Scientist: The target is an HTH HARE-type domain-containing protein from Methylobacteriaceae, possibly just one domain of it. Its sequence is MPAFAVPVEGEAGLSETVLARRYGRAVIEAVLAVLEEVGRPMHASEILARISEQGFSLPGQDPVAALNTRLWKRSGPGGPLKRLGEAVYAPADAEEA

The starting binder is a nanobody, numbered sequentially along its chain: QVQLQESGGGLVAAGGSLRLSCAASGNSFSSLPIGWYRQAPGKERELVASIGSDGRTNYADSVKGRFTISRDNAKNTVYLAMASLKPEDTAVYYCAAGKRIVLDSSGRWGLKYKYWGQGTQVTVSS

Predicted starting complex, target first:
Amino acid sequence: MPAFAVPVEGEAGLSETVLARRYGRAVIEAVLAVLEEVGRPMHASEILARISEQGFSLPGQDPVAALNTRLWKRSGPGGPLKRLGEAVYAPADAEEA
Amino acid sequence: QVQLQESGGGLVAAGGSLRLSCAASGNSFSSLPIGWYRQAPGKERELVASIGSDGRTNYADSVKGRFTISRDNAKNTVYLAMASLKPEDTAVYYCAAGKRIVLDSSGRWGLKYKYWGQGTQVTVSS
Repeated sequence: MPAFAVPVEGEAGLSETVLARRYGRAVIEAVLAVLEEVGRPMHASEILARISEQGFSLPGQDPVAALNTRLWKRSGPGGPLKRLGEAVYAPADAEEA
Repeated sequence: QVQLQESGGGLVAAGGSLRLSCAASGNSFSSLPIGWYRQAPGKERELVASIGSDGRTNYADSVKGRFTISRDNAKNTVYLAMASLKPEDTAVYYCAAGKRIVLDSSGRWGLKYKYWGQGTQVTVSS
């Protein structure tokens, strides 16, 4: 995946909804890679710092909150993430003590 | 409980290939995240590759493009295919399974693997 992709008129025939889903999945994939590379649960602010180095950005005045919202949505049963506390995340396949 | 046994190590010339196996016995293996680690003399143990319960893989930068982790759940076995081997890959390779979230005495979050194999030696000669 390129370090950063801005939704633009680059892929003929794709709706804004399809492009947004692709970006959202790329963000989550980058988050999971960071969690595996660092090897510990991380706060959303730490995660944001790492994926921003790769060229990802999130909209709005509070990008940490924007990221946290995405991560929380992916922390439900069957999802790829597990939420351990306020804005702290681990891979879903790690067991809680 | 889960017991892990590595095999497939040995002496190989630089540029060569090896395939390590990590066979598991005991409870369900297919749902466990698996990591391969290595430790060279005088160095700290480092993650080489991992495969999650969902099949997602990750690799250390030093091995990307040369090593491939894979899982055969029917055989309760995880493999590490190593190609284009370099002398710097010389180490004892360990298989680890089952990640547990822990809090240390300082209140910091961590991850520890629950089960470890005894290791298999890989030696790459120049």

What is the site like?

Colleague: It is largely acidic. The target presents Glu29 and Glu36 in a helix, a loop from Gly39 to Pro41, strand residues including Leu84 and Val88, and a tail carrying Asp93, Glu95 and Glu96. All structures and outcomes here are computed, with each design judged at its predicted interface, and none is measured.

Scientist: How does S53T+I101V alter recognition of the target?

Colleague: Predicted recognition is about unchanged, so neither replacement stays. In CDR2, Thr53 adds a hydrogen bond to the target's Asp93. In CDR3, the shorter Val101 loses isoleucine's packing against the target's Ala94 and Glu95. The effects may cancel.

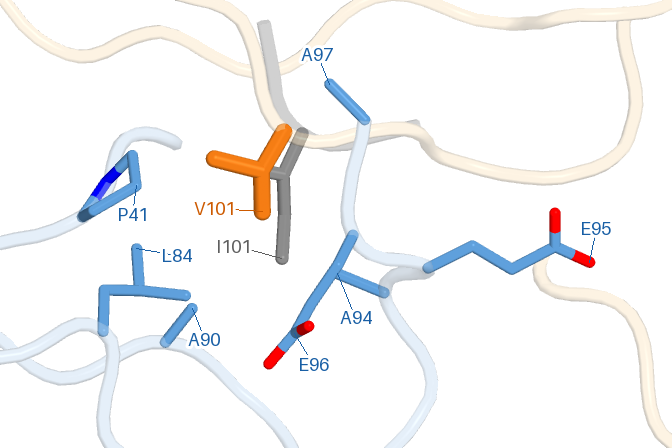
I101V near the target's Leu84, Ala94, Glu95 and Glu96, with the old side chain gray, the new one orange and target residues blue. These views use one predicted model apiece and draw its polar contacts as dashes; the description keeps to bonds found in a majority of the models.

Scientist: Would the L111D variant bind better or worse than the starting design?

Colleague: Worse, by prediction. Leu111 in CDR3 lies against the target's Gly39, Arg40 and Pro41, whereas aspartate leaves the binder without a reliable placement. Despite the nearby arginine, this patch seems to favor nonpolar packing.

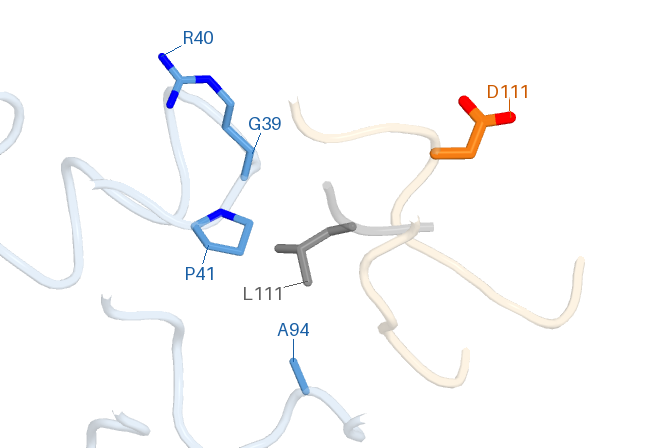
L111D laid onto the earlier pose, beside the target's Gly39, Arg40 and Pro41.

Scientist: Is binding better after N58T, or not?

Colleague: It's predicted to be worse. Asn58 in CDR2 rests against the target's Glu36, and with threonine the pose becomes uncertain. A shorter, branched side chain may fit poorly there.

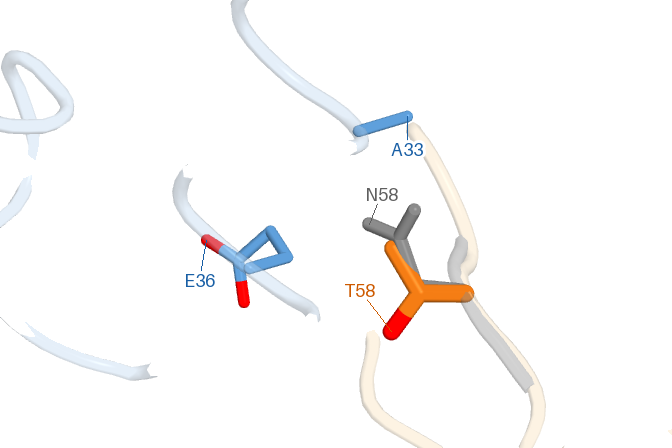
N58T laid onto the earlier pose, near the target's Ala33 and Glu36.

Scientist: What is the expected outcome of G52A?

Colleague: Probably improved binding, making this the current lead. The contacts don't explain it: both residues at this CDR2 position only graze the target's Asp93, and the binder's Ser50 loses its hydrogen bond to Glu36. Alanine might steady the loop.

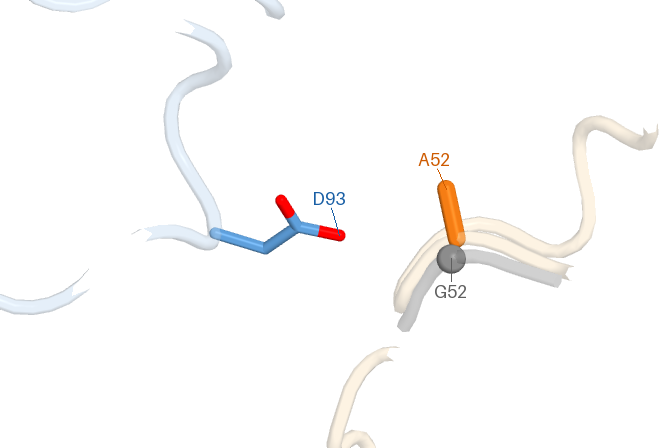
G52A beside the target's Asp93.

Scientist: Evaluate R100Q+G110R: better binder, worse binder, or equivalent?

Colleague: A worse binder in the model, despite new packing elsewhere on the target's Ala33 and Glu36. In CDR3, position 100 stays peripheral, while Arg110 brings positive charge close to the target's Arg40. Repulsion is plausible, but the two replacements aren't separated.

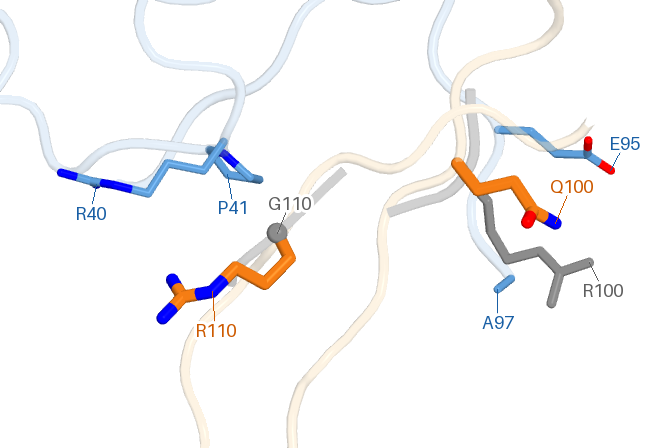
G110R and R100Q with the target's Arg40, Pro41, Glu95 and Ala97.

Scientist: Does P33T strengthen the binder's hold?

Colleague: No, predicted binding gets far weaker. Pro33 in CDR1 sits against the target's Asp93, and threonine yields no dependable pose. Proline's ring may supply both a contact surface and backbone rigidity.

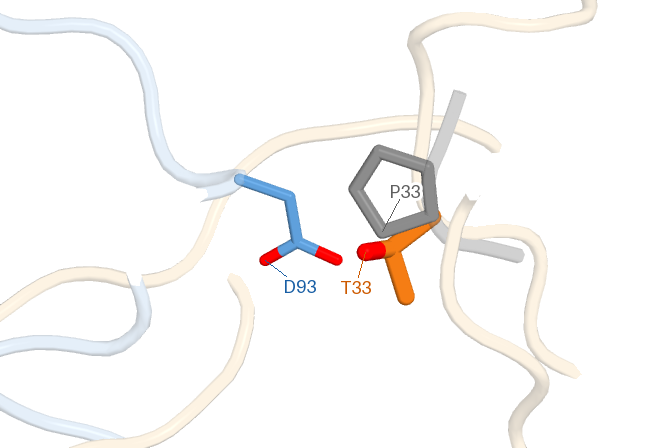
P33T laid onto the earlier pose, beside the target's Asp93.

Scientist: How does K99G+G110H alter recognition?

Colleague: Predicted recognition worsens sharply, with no settled pose. Lys99 in CDR3 forms salt bridges with the target's Glu36 and Asp93, which glycine cannot make. That is a likely cause, though histidine also adds bulk near the target's Arg40.

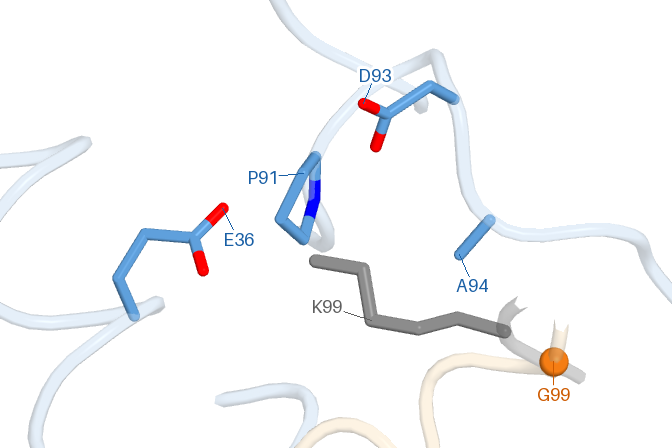
K99G laid onto the earlier pose, among the target's Glu36, Pro91, Asp93 and Ala94.

Scientist: Would G110T bind better or worse than the current lead?

Colleague: Worse, as modelled. Like glycine, threonine only brushes the target's Arg40 and Pro41, so the contacts offer no explanation. Every variant changing Gly110 so far fares worse, suggesting that the loop needs its flexibility.

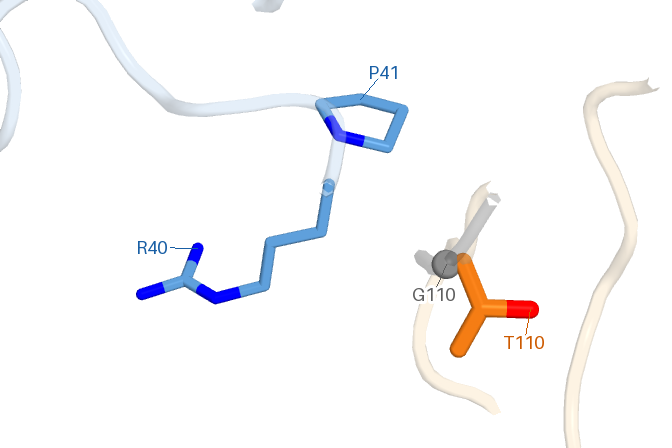
G110T near the target's Arg40 and Pro41.

Scientist: Is binding better after A52T+K99R, or not?

Colleague: Better, yes, in the prediction, and both carry forward. Thr52 now packs against the target's Glu36. Arg99 keeps lysine's salt bridges and adds contact with the target's Pro91, and its broad guanidinium group suits neighboring carboxylates. The binder's Asn58 also gains a hydrogen bond to the Glu36 backbone. Either replacement could be responsible.

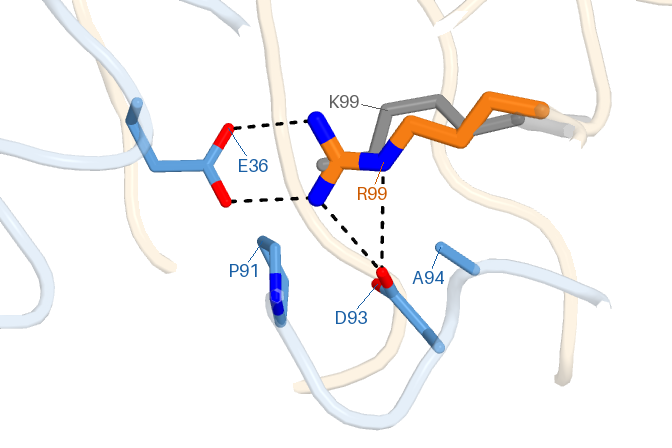
K99R among the target's Glu36, Pro91, Asp93 and Ala94.

Scientist: What is the expected outcome of T52H+L111Q?

Colleague: Probably much diminished binding, with no trustworthy pose. Histidine may crowd the target's Glu36 where threonine fits, and glutamine puts a polar group where leucine covers the target's Gly39 to Pro41. Either could do the damage.

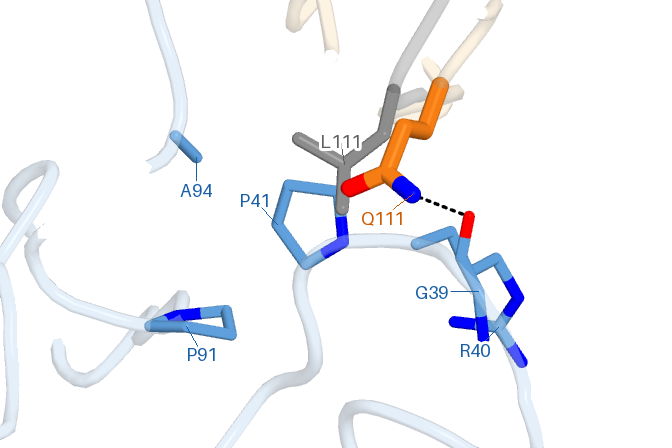
L111Q near the target's Gly39, Arg40 and Pro41.

Scientist: Evaluate R99L: better, worse, or equivalent?

Colleague: A far worse binder by prediction, with no clear docking position. Leucine cannot replace arginine's salt bridges to the target's Glu36 and Asp93, so nonpolar bulk alone appears insufficient.

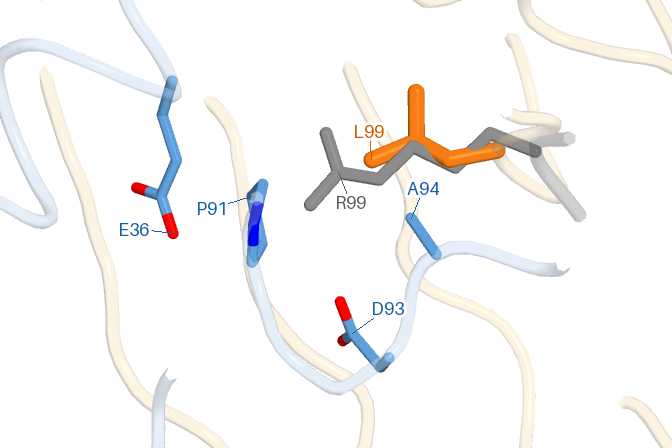
R99L among the target's Glu36, Pro91, Asp93 and Ala94.

Scientist: Does I101F+K114A strengthen the hold?

Colleague: No, modelled binding gets much weaker and the pose is unresolved. Ile101 nestles among the target's Leu84, Ala90 and Ala94 to Glu96, where a ring may not fit. Alanine also removes the salt bridge from CDR3's Lys114 to the target's Glu95.

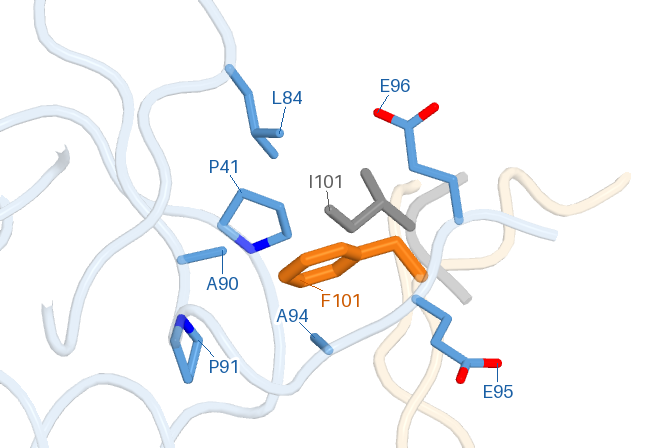
I101F near the target's Leu84, Ala90, Ala94, Glu95 and Glu96.

Scientist: How does I101F alone alter recognition?

Colleague: Predicted recognition worsens greatly, again without a credible pose. Phenylalanine is enough, perhaps because its bulk disrupts position 101's backbone hydrogen bonding with the target's Glu95. The cost of K114A remains unknown.

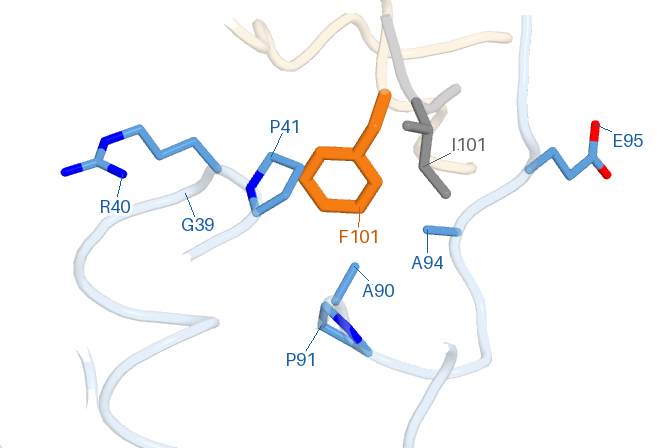
I101F near the target's Pro41, Ala90, Ala94 and Glu95.

Scientist: Would T52D+G110H bind better or worse than the current lead?

Colleague: Far worse, the prediction says, and the placement is unreliable. Aspartate puts negative charge where Thr52 meets the target's Glu36, inviting repulsion. But the binder also loses Gly110, so the blame is unclear.

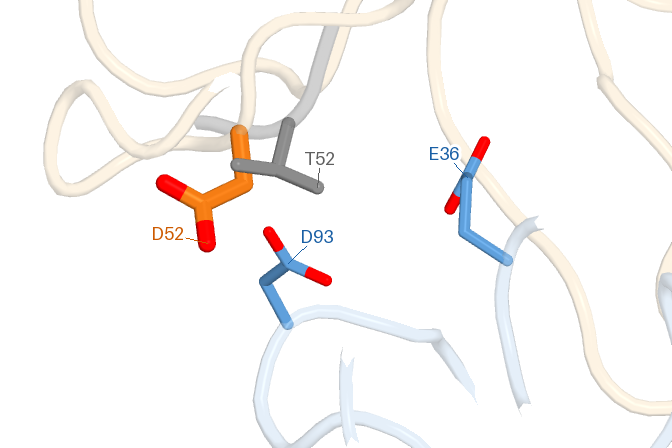
T52D near the target's Glu36 and Asp93.

Scientist: Is binding better after R99M+R100K, or not?

Colleague: It's predicted to be much worse, with no convincing pose. Methionine is long but lacks the charge to pair with the target's Glu36 and Asp93. That seems a likelier cause than the conservative change at position 100, where arginine only skims the target's Glu95.

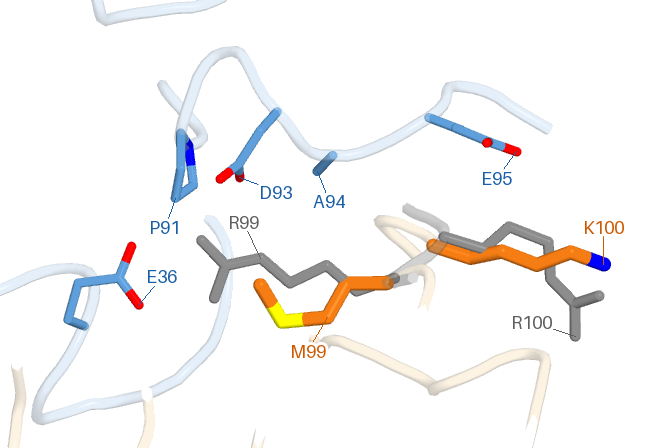
R99M and R100K laid onto the earlier pose, near the target's Glu36, Asp93 and Glu95.

Scientist: What is the expected outcome of L103R?

Colleague: Probably improved binding, so it joins the current lead. Leu103 in CDR3 makes no consistent contact, and arginine only just reaches the target's Glu86. Elsewhere, the binder's Arg56 gains a salt bridge to the target's Glu29. Extra positive charge may suit this acidic surface, though the local contact explains little.

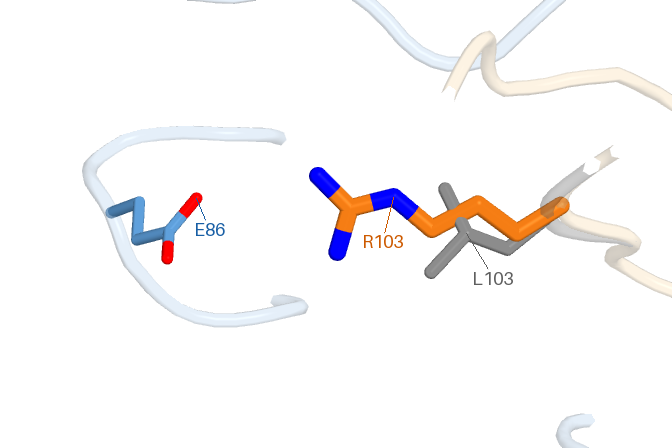
L103R near the target's Glu86.

Scientist: Evaluate I101L: better, worse, or equivalent?

Colleague: A worse binder, as computed. Leucine keeps most of isoleucine's contacts but loses the target's Ala90. The binder's Leu111 gains contact with Ala94, while its Ser53 loses its hydrogen bonds and packing with Asp93. Different branching may nudge the target's tail out of place.

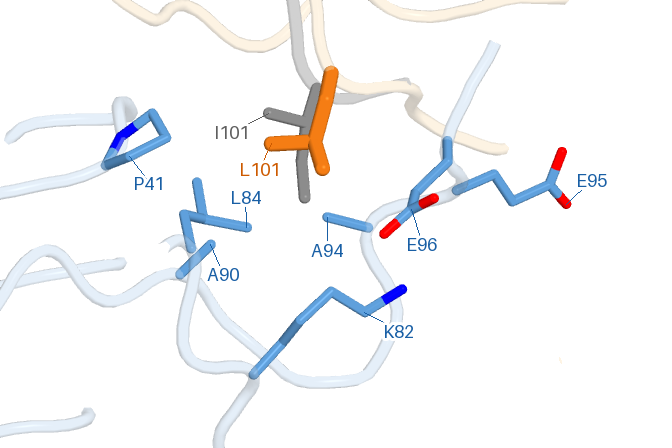
I101L among the target's Leu84, Ala90, Ala94, Glu95 and Glu96.

Scientist: Does R99K strengthen the hold?

Colleague: No, predicted binding gets far weaker. Lysine hardly reaches the target's Glu36 and Asp93, and the binder shifts. Its Ile101 now meets the target's Gly39 to Pro41, while its Pro33, Thr52 and Ser53 lose contacts. Lysine makes those salt bridges in the starting design, so the preference for arginine may depend on the replacements made since.

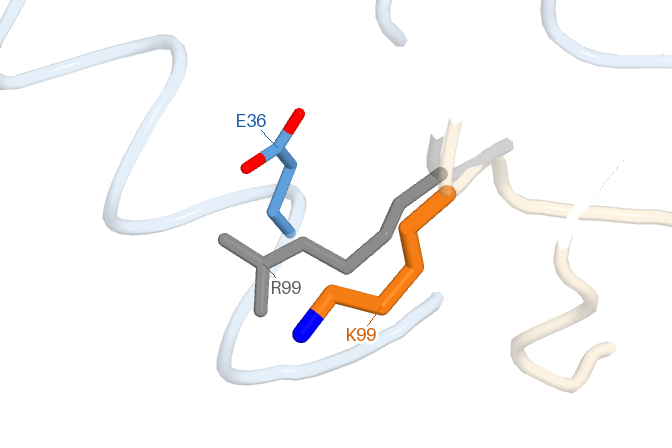
R99K near the target's Glu36, with the old binder laid onto the new pose.

Scientist: Which design comes out best overall?

Colleague: The one carrying G52T+K99R+L103R, with a confidently modelled interface and far better predicted binding than the start. Its sequence is QVQLQESGGGLVAAGGSLRLSCAASGNSFSSLPIGWYRQAPGKERELVASITSDGRTNYADSVKGRFTISRDNAKNTVYLAMASLKPEDTAVYYCAAGRRIVRDSSGRWGLKYKYWGQGTQVTVSS

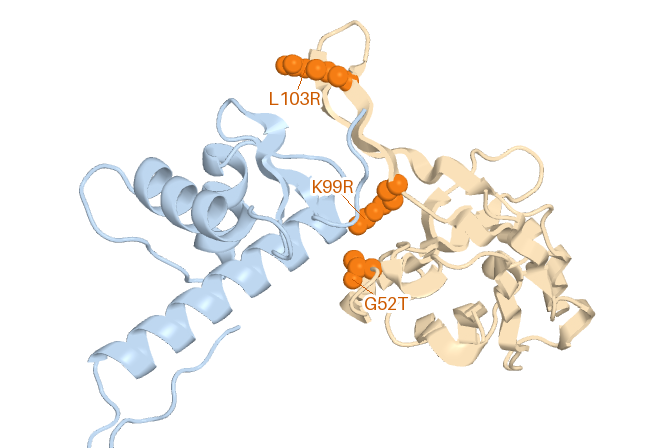
The final complex, with the target pale blue, the binder pale orange and side chains that differ from the start as orange spheres.

Scientist: So what does this target want from a binder?

Colleague: The predictions favor positive charge facing its acidic residues, above all Arg99 bridging the target's Glu36 and Asp93. The binder's Thr52 and Asn58 also meet Glu36, and its Pro33 and Ser53 meet Asp93. Arginine is favored at the peripheral position 103. The binder's Arg56 and Lys114 pair with Glu29 and Glu95, though neither is tested alone.

The models also favor close nonpolar packing, with Ile101 between the target's strand residues and tail, and Leu111 on its Gly39 to Pro41 loop. The binder's Trp109, never varied, covers Pro41, Leu84 and Val88.

They argue against uncharged residues at binder position 99, or lysine there in the final design, as well as phenylalanine or leucine at 101, aspartate at 111, threonine at 33 or 58, and replacing Gly110. Histidine or aspartate at 52 and glutamine at 111 also look risky, although that evidence comes only from paired replacements.